# Minibinder substitutions against a Porphyromonadaceae Rieske domain protein

The target was a Rieske domain-containing protein from a Porphyromonadaceae bacterium.

Target sequence: MGVLPSCDNVNDERIPYAPVYITFATEAEWRLYGTPAASDVRRFIKSEKLPARFPYTAMSETGFGGVMLVCDAMGENRAFDLACPVEVSQQVRIYVPEGEINARCPVCGSTYDIMSGYGHPLSGPAQKDGYWLKTYHVSYTGRPLEYIVVTR

Starting binder sequence: NDYQYEFRRLFREYLSPEQREEFRRFAREEFRRQYRQFQREFKSGTYEPFRPSGPGSRSAREFQRALRVFAELFAEQMLRVLQAVIAAQ

Computed backbone of the complex, before any changes:
């Protein structure tokens, strides 16, 4: 007999499972390709070879639509799938418009809090239906900015 | 970025999971309040921590630079609050 989860206000199950494995082995890689400062945002899409010249390996995986890596306003690094949870398509990817701080879907127009929240919807169809960004785990195994791993 | 490392260390080591979630809720609300104030001050040219490149310049590029200053100051504030919360325990 299984236990069914009951969650009134969170819905992040729409994004299909896909593996995530992105590594930054040195501080130099992190500063070049990661998010070392508060408010930094980077998008990782292995199939598109983004960011340019990022040293993907055969083991690298960037999730369903890709991974958005964020250094939030508290200086914590967070990762989200790039796929809009309303559209649920690998090619419909959130982005942060120039001069803005929230992520936005280019198709449905939903916005998401990536700087102070856990990807919760702020406006649009996602807010109406309670669809959150899919979150991934960010960890490190050494001195700050020395070895960082993004995983499911 | 020494305060980012120190924040993560203290946050993980000195707060329970419940306390961490409570701190995150506080920080989110404080961020939204301060961000609204930041936007207003930037729009009116009165955001003191930022020096615009010229009189009345409020371009998207200037906003991005000011936003980075704001975010860095906010992160430092949150480290100070965390330190105070830990010291009060």
């Amino acid at each position: 007999m299984g236990v069914l989860p009951s969650c009134d206000n969170v819905n992040d199950e729409r994004i299909p499972y896909a593996p995530v494995y992105i590594t930054f082995a040195t501080e130099a890689e992190w500063r070049l390709y990661g998010t070392p400062a508060a408010s930094d945002v980077r998008r990782f899409i292995k199939s598109e070879k983004l960011p340019a010249r990022f040293p993907y390996t055969a083991m690298s995986e960037t999730g369903f639509g890709g991974v958005m890596l964020v250094c939030d306003a508290m200086g914590e690094n967070r990762a989200f799938d790039l796929a809009c949870p309303v559209e649920v398509s690998q090619q419909v990817r959130i982005y942060v418009p120039e001069g803005e701080i929230n992520a936005r879907c280019p198709v449905c127009g939903s916005t998401y809090d990536i700087m102070s929240g856990y990807g919760h919807p702020l406006s649009g169809p996602a807010q109406k239906d309670g669809y959150w960004l899919k979150t991934y785990h960010v960890s490190y195994t050494g001195r700050p900015l020395e070895y960082i791993v993004v995983t499911r | 970025n020494d305060y980012q490392y120190e924040f993560r260390r203290l946050f993980r080591e000195y707060l329970s999971p419940e306390q961490r979630e409570e701190f995150r809720r506080f920080a989110r609300e404080e961020f939204r309040r301060q961000y609204r104030q930041f936007q207003r001050e930037f729009k009116s040219g009165t955001y003191e921590p930022f020096r615009p490149s010229g009189p009345g310049s409020r371009s998207a590029r200037e906003f991005q630079r000011a936003l980075r200053v704001f975010a860095e100051l906010f992160a430092e504030q949150m480290l100070r609050v965390l330190q105070a919360v830990i010291a009060a325990q």

Every structure and every change in binding described here was computed, and none was measured.

## The faces of the binder's helices

The first variant put glutamate in place of Arg12 on binder helix 1 and tyrosine in place of Gln64 on helix 3. The starting design had no reliable docked position, so neither old residue had contacts to assign. On assessment, the variant was predicted to underperform the start. It did not dock convincingly either, leaving no structural explanation.

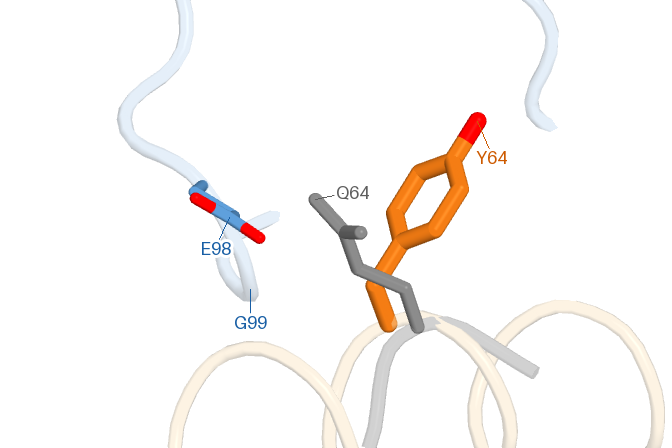
Tyrosine in place of binder Gln64 near target Glu98 and Gly99, with the old side chain gray, the new one orange and target residues blue. Throughout, dashed lines are the polar contacts of just the one model drawn; a bond that most other predictions lack is treated as absent in the text.

Next came tyrosine in place of Arg61 and glutamate in place of Leu67, both on helix 3 and without known contacts. If these went ahead, the prediction said, the start would remain the better binder. The placement stayed uncertain, and neither substitution could be blamed individually.

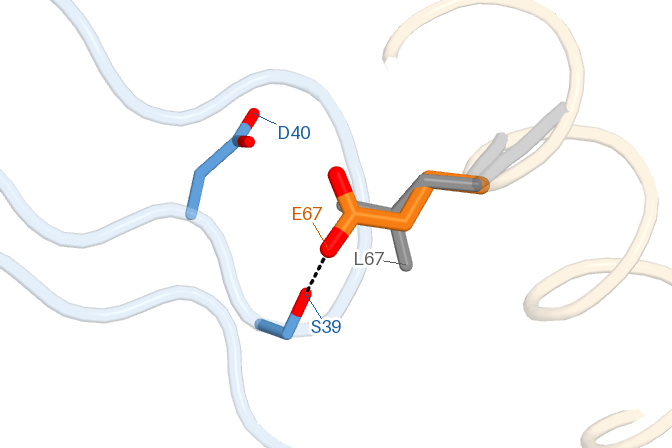
Glutamate in place of binder Leu67 near target Ser39 and Asp40, with the designs superimposed.

Another variant had tryptophan in place of Arg8 on helix 1 and tyrosine in place of Phe63 on helix 3, again with no established contacts. My read of the prediction was a probable loss in affinity. Still no dependable complex emerged to show why.

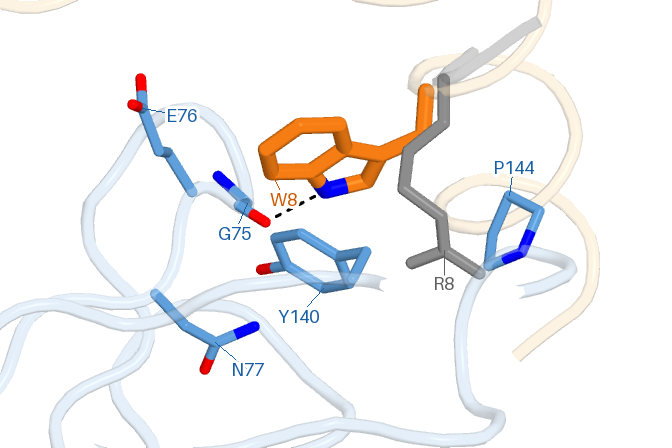
Tryptophan in place of binder Arg8 near target Gly75, Glu76 and Tyr140, with the designs superimposed.

Tyrosine in place of Phe11 added a hydroxyl to a helix 1 ring with no assigned partner. Put simply, the binder was predicted to stick about as before. Tyr11 made no consistent contact with the target, and the substitution was dropped.

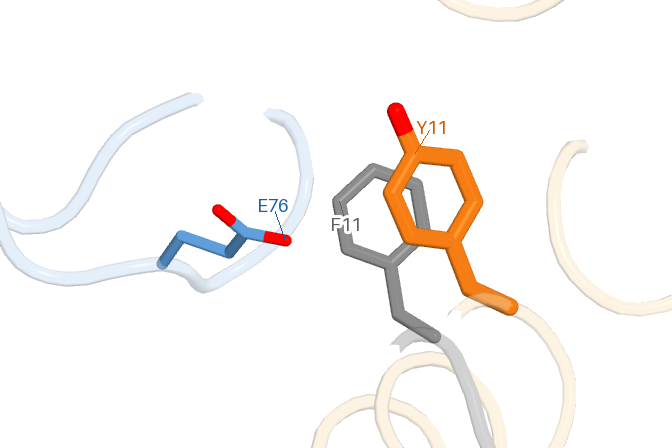
Tyrosine in place of binder Phe11 near target Glu76.

The binder was then altered with lysine in place of Arg8, whose contacts remained unknown. Its predicted grip stayed much as it was. The swap kept the positive charge and left the docking unresolved, so the start remained the current lead.

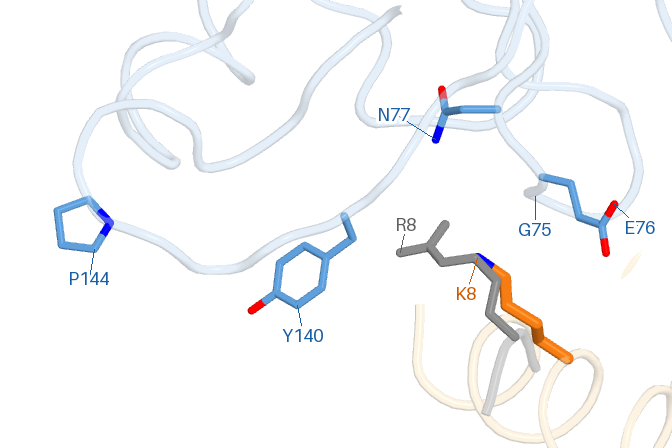
Lysine in place of binder Arg8 near target Gly75, Glu76 and Asn77.

Leucine in place of Arg8 was paired with valine in place of Phe31 on helix 2; neither old residue could yet be located against the target. This binder was predicted to underperform the current lead. With no trustworthy pose, the cause stayed open.

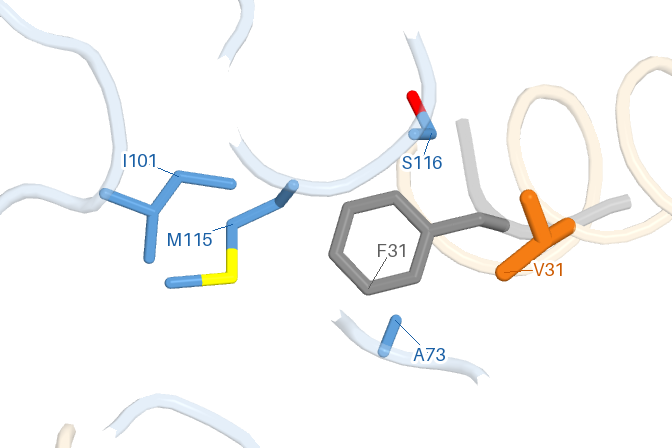
Valine in place of binder Phe31 near target Ala73, Ile101, Met115 and Ser116.

Leucine in place of Ala75 enlarged a helix 3 side chain that had no assigned contacts. With it, the start was predicted to be outperformed by a wide margin. The binder now had a defined pose, with Leu75 against target Met74. Leucine reaches farther than alanine and suits methionine's flexible, nonpolar side chain, so it probably supplied a missing hydrophobic anchor. This became the current lead.

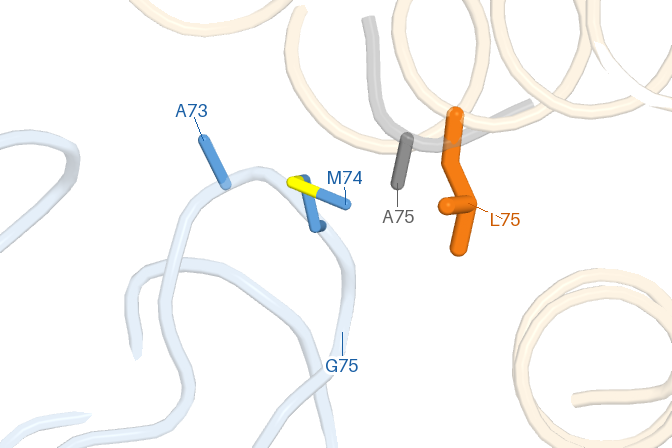
Leucine in place of binder Ala75 near target Ala73, Met74 and Gly75.

## The target's Met74 loop and its surroundings

The next variant had tyrosine in place of Arg24 on helix 2. The arginine lay against target Met74, close to the like charge of target Arg78. My read was a probable loss in predicted affinity. Tyr24 still touched Met74, and binder Arg8 gained a hydrogen bond to the target's Gly75 backbone, but binder Phe11 lost its packing on Met74. That disturbance may have outweighed any relief from charge repulsion.

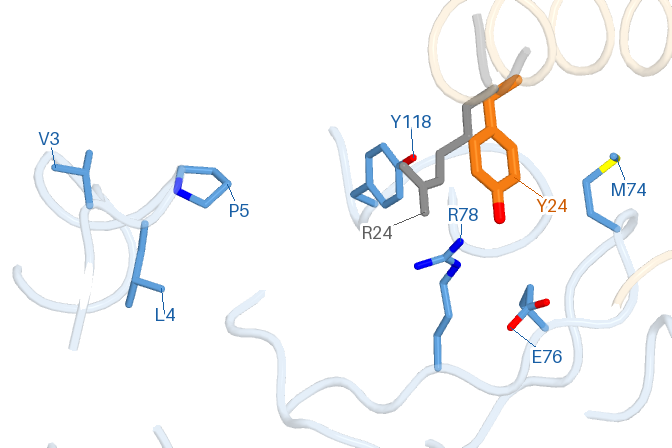
Tyrosine in place of binder Arg24 near target Met74, Glu76, Arg78 and Tyr118.

Lysine in place of Arg8 was combined with arginine in place of Gln64. Arg8 had only grazed target Gly75, Tyr140 and Leu145, while Gln64 brushed target Glu100. In short, the pair made the binder stick more tightly in the model. Lys8 hydrogen-bonded to the target backbone at Gly75, and Arg64 did so at Ser39. Binder Gln4 also gained a hydrogen bond to the target's Ala38 backbone, and binder Arg32 to target His120.

Both new side chains are long donors suited to reaching exposed backbone carbonyls. Lysine alone had been neutral, but in a binder without a settled pose, so the credit could not be divided. Both entered the current lead.

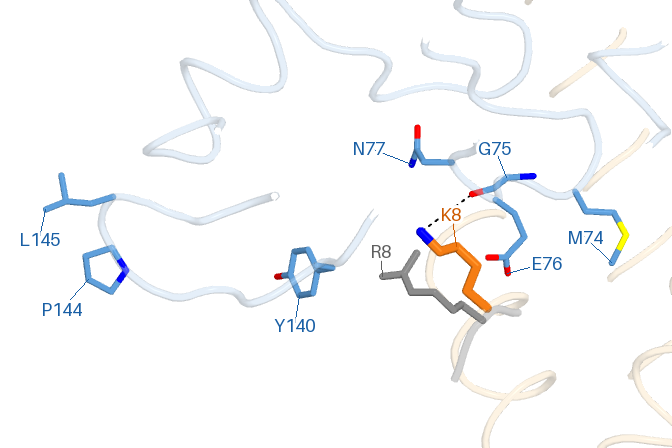
Lysine in place of binder Arg8 near target Met74, Gly75, Glu76 and Tyr140.

That lead was altered with arginine in place of Lys8 and tyrosine in place of Arg24. Lys8 had bonded to the target's Gly75 backbone, and Arg24 rested on Met74 near Arg78. The predicted grip loosened. Arg8 kept the backbone bond and added a salt bridge to target Glu76, while Tyr24 stayed on Met74. Binder Gln4 traded its bond to Ala38 for one to Gly75, and Phe11 again left Met74. That repeat made tyrosine the likelier culprit, though this variant did not isolate it.

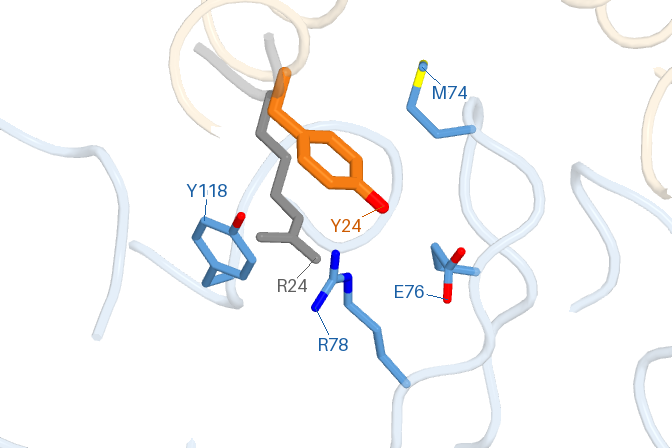
Tyrosine in place of binder Arg24 near target Met74, Glu76, Arg78 and Tyr118.

## Binder helix 2 and position 8

Valine in place of Arg32 changed a helix 2 residue that formed a salt bridge with target Asp113 and a hydrogen bond with His120. The variant was predicted to fall far short of the current lead. Val32 leaned on target Ile101, and the whole binder shifted. Binder Arg28 took over Asp113, Lys8 lost its bond to Gly75, and Gln4 moved from the target backbone at Pro36 and Ala38 to Gly75. Valine cannot pair with a carboxylate, so the arginine had probably been holding the binder in register.

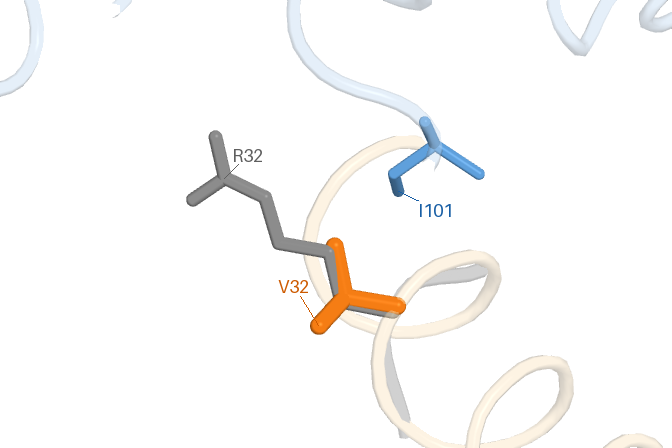
Valine in place of binder Arg32 near target Ile101, with the designs superimposed.

Tyrosine in place of Arg24 was then tested alone on the same lead, where the arginine still sat on target Met74 near Arg78. If it went ahead, the current lead was expected to remain the better binder. Tyr24 looked well connected, hydrogen-bonding to target Asp72 and Arg78 and packing against Met74 and Tyr118. However, binder Phe11 lost Met74 once more, and Gln4 lost its bond to Ala38. The rigid ring seemed to make its contacts at the expense of helix 1.

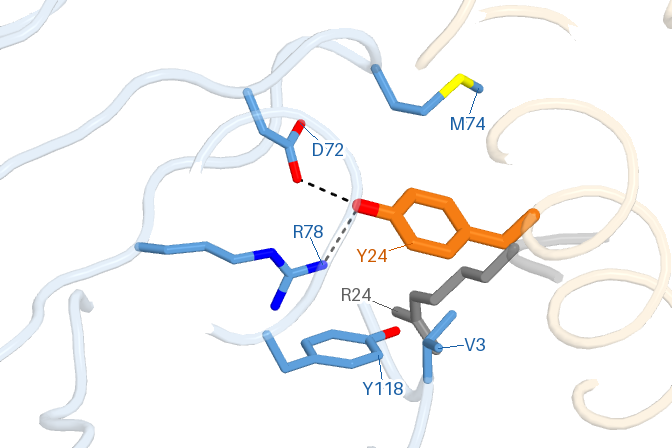
Tyrosine in place of binder Arg24 near target Asp72, Met74, Arg78 and Tyr118.

Threonine in place of Lys8 shortened the side chain that bonded to the target's Gly75 backbone. I read the prediction as a probable gain in affinity. Thr8 only skimmed target Met74 and Gly75, binder Gln4 gained packing on Ala37, and Arg32 lost its bond to His120. The contacts did not clearly explain the gain, though a compact residue may have let helix 1 settle better. Threonine was carried into the current lead.

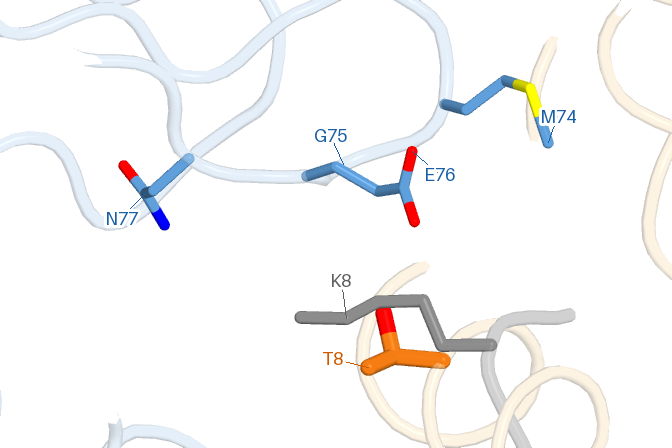
Threonine in place of binder Lys8 near target Met74, Gly75, Glu76 and Asn77.

In this background came tyrosine in place of Arg24. Still on target Met74 and near Arg78, the arginine now also formed a salt bridge with Glu76. Simply put, the binder was predicted to stick far less tightly. It no longer docked reliably, so no new contacts could be assigned. Losing the salt bridge may have compounded the disturbance around Met74 seen with tyrosine before.

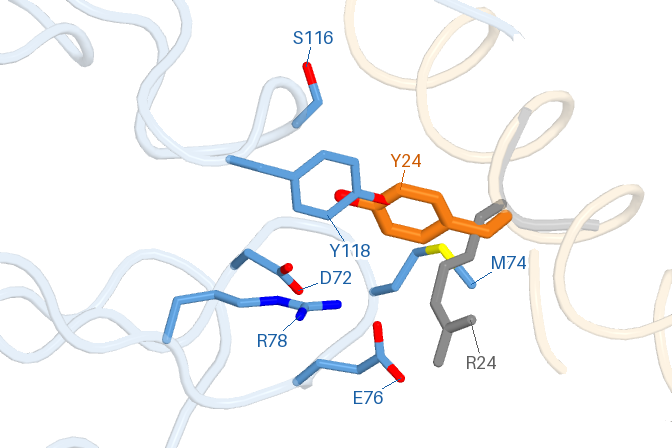
Tyrosine in place of binder Arg24 near target Met74, Glu76 and Arg78, with the designs superimposed.

## Core and rim of the interface

The binder next received isoleucine in place of Phe23 on helix 2 and arginine in place of Gln77 on helix 3. Phe23 had packed against target Met74, while Gln77 had no lasting target contact. The modelled grip tightened. Ile23 made only glancing contact with Met74 and Arg77 found no steady partner, but binder Phe74 gained packing on target Ala73. A smaller residue at 23 may have let the helices close around this loop, although neither substitution was tested alone. Both joined the current lead.

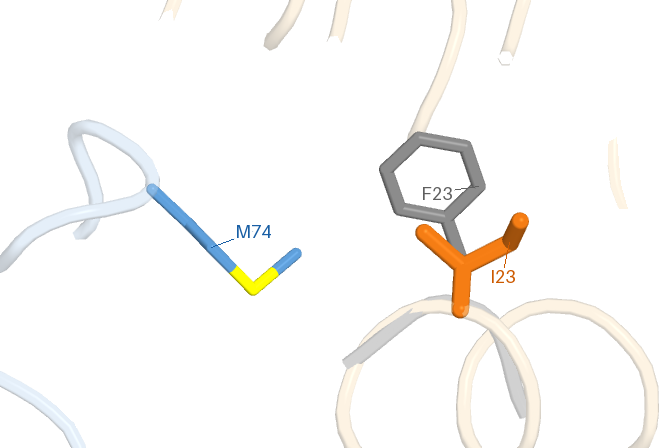
Isoleucine in place of binder Phe23 near target Met74.

Phenylalanine in place of Tyr5 removed the hydroxyl from a helix 1 residue that just reached target Pro144. The variant was predicted to perform like the current lead. Phe5 had no persistent target contact, suggesting that the original touch contributed little. Tyr5 stayed.

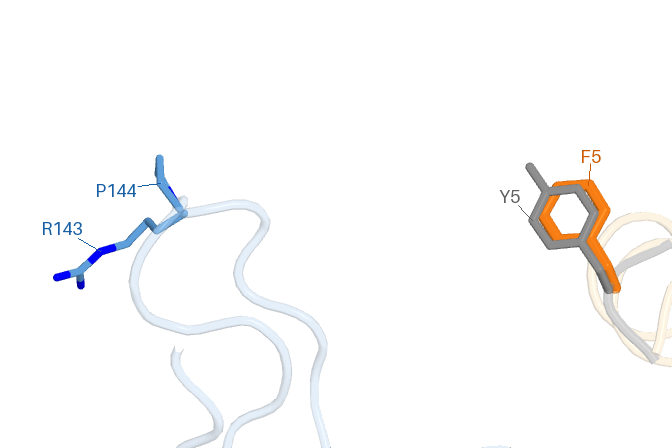
Phenylalanine in place of binder Tyr5 near target Arg143 and Pro144.

Another variant put isoleucine in place of Ala60 and proline in place of Phe74, both on helix 3. Ala60 had rested against target Glu98, and Phe74 against Ala73. If these went ahead, the current lead was predicted to be much the better binder. The variant had no reliable pose. Proline could have kinked the helix while removing the ring's packing, and isoleucine could have crowded Glu98, but their effects were not separated.

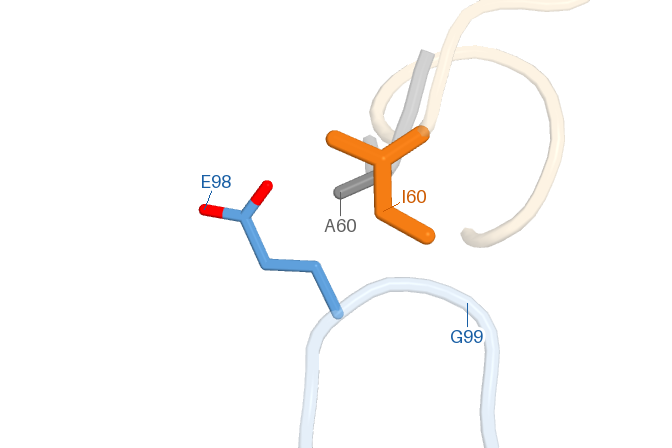
Isoleucine in place of binder Ala60 near target Glu98 and Gly99, with the designs superimposed.

Methionine in place of Gln34 changed a helix 2 residue with no regular target contact. My read was probably no real difference in predicted affinity. Met34 found no partner either, as expected for a position away from the target, and it was not kept.

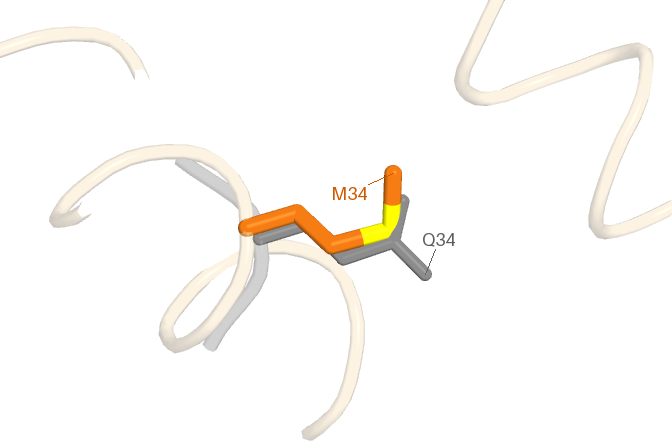
Methionine in place of binder Gln34, with no target residue close enough to draw.

## What this target wants from a binder

The best design carried Thr8, Ile23, Arg64, Leu75 and Arg77. It had a confidently modelled interface and was predicted to bind far better than the start.

Final binder sequence: NDYQYEFTRLFREYLSPEQREEIRRFAREEFRRQYRQFQREFKSGTYEPFRPSGPGSRSAREFRRALRVFAELFLERMLRVLQAVIAAQ

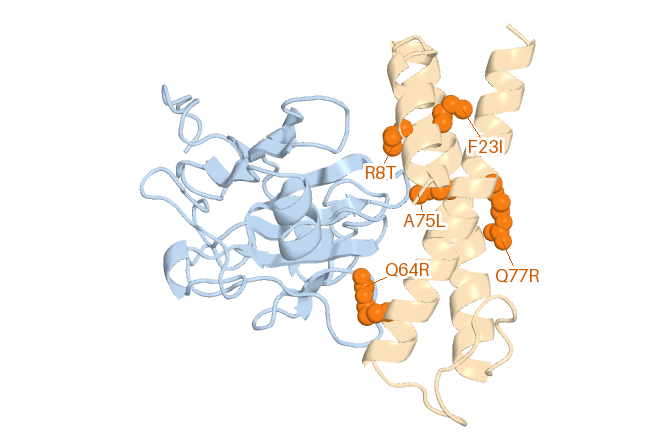
The final complex, with the target pale blue, the binder pale orange and side chains that differ from the start as orange spheres.

Above all, the predictions favored a nonpolar enclosure for target Met74, built from binder Phe7, Phe11, Ala27, Leu75 and the stalk of Arg24. Leucine at 75 was the single substitution with the largest predicted benefit. Nearby, binder Phe31 and Phe74 covered target Ala73, while Phe31, Tyr35 and Leu67 met target Ile101. Most of these roles came from the modelled structure and were not tested individually.

Around that core, the predictions favored arginines facing the target's acids: binder Arg32 with Asp113, Arg24 with Glu76 and Arg68 with Asp40. Long hydrogen-bond donors suited its exposed loop and strand backbone, with binder Gln4 at Pro36 and Ala38, Arg64 at Ser39 and Arg28 at Ser116. Binder Arg12 also bonded to target Tyr140. At position 8, beside target Gly75, compact threonine was preferred to lysine, while the swaps at 5 and 34 made little difference.

The predictions argued against tyrosine at 24, valine at 32, and isoleucine at 60 combined with proline at 74. They also warned against judging a side chain by its own contacts: Tyr24 could gain hydrogen bonds while predicted binding fell, and Thr8 gave one up while it rose.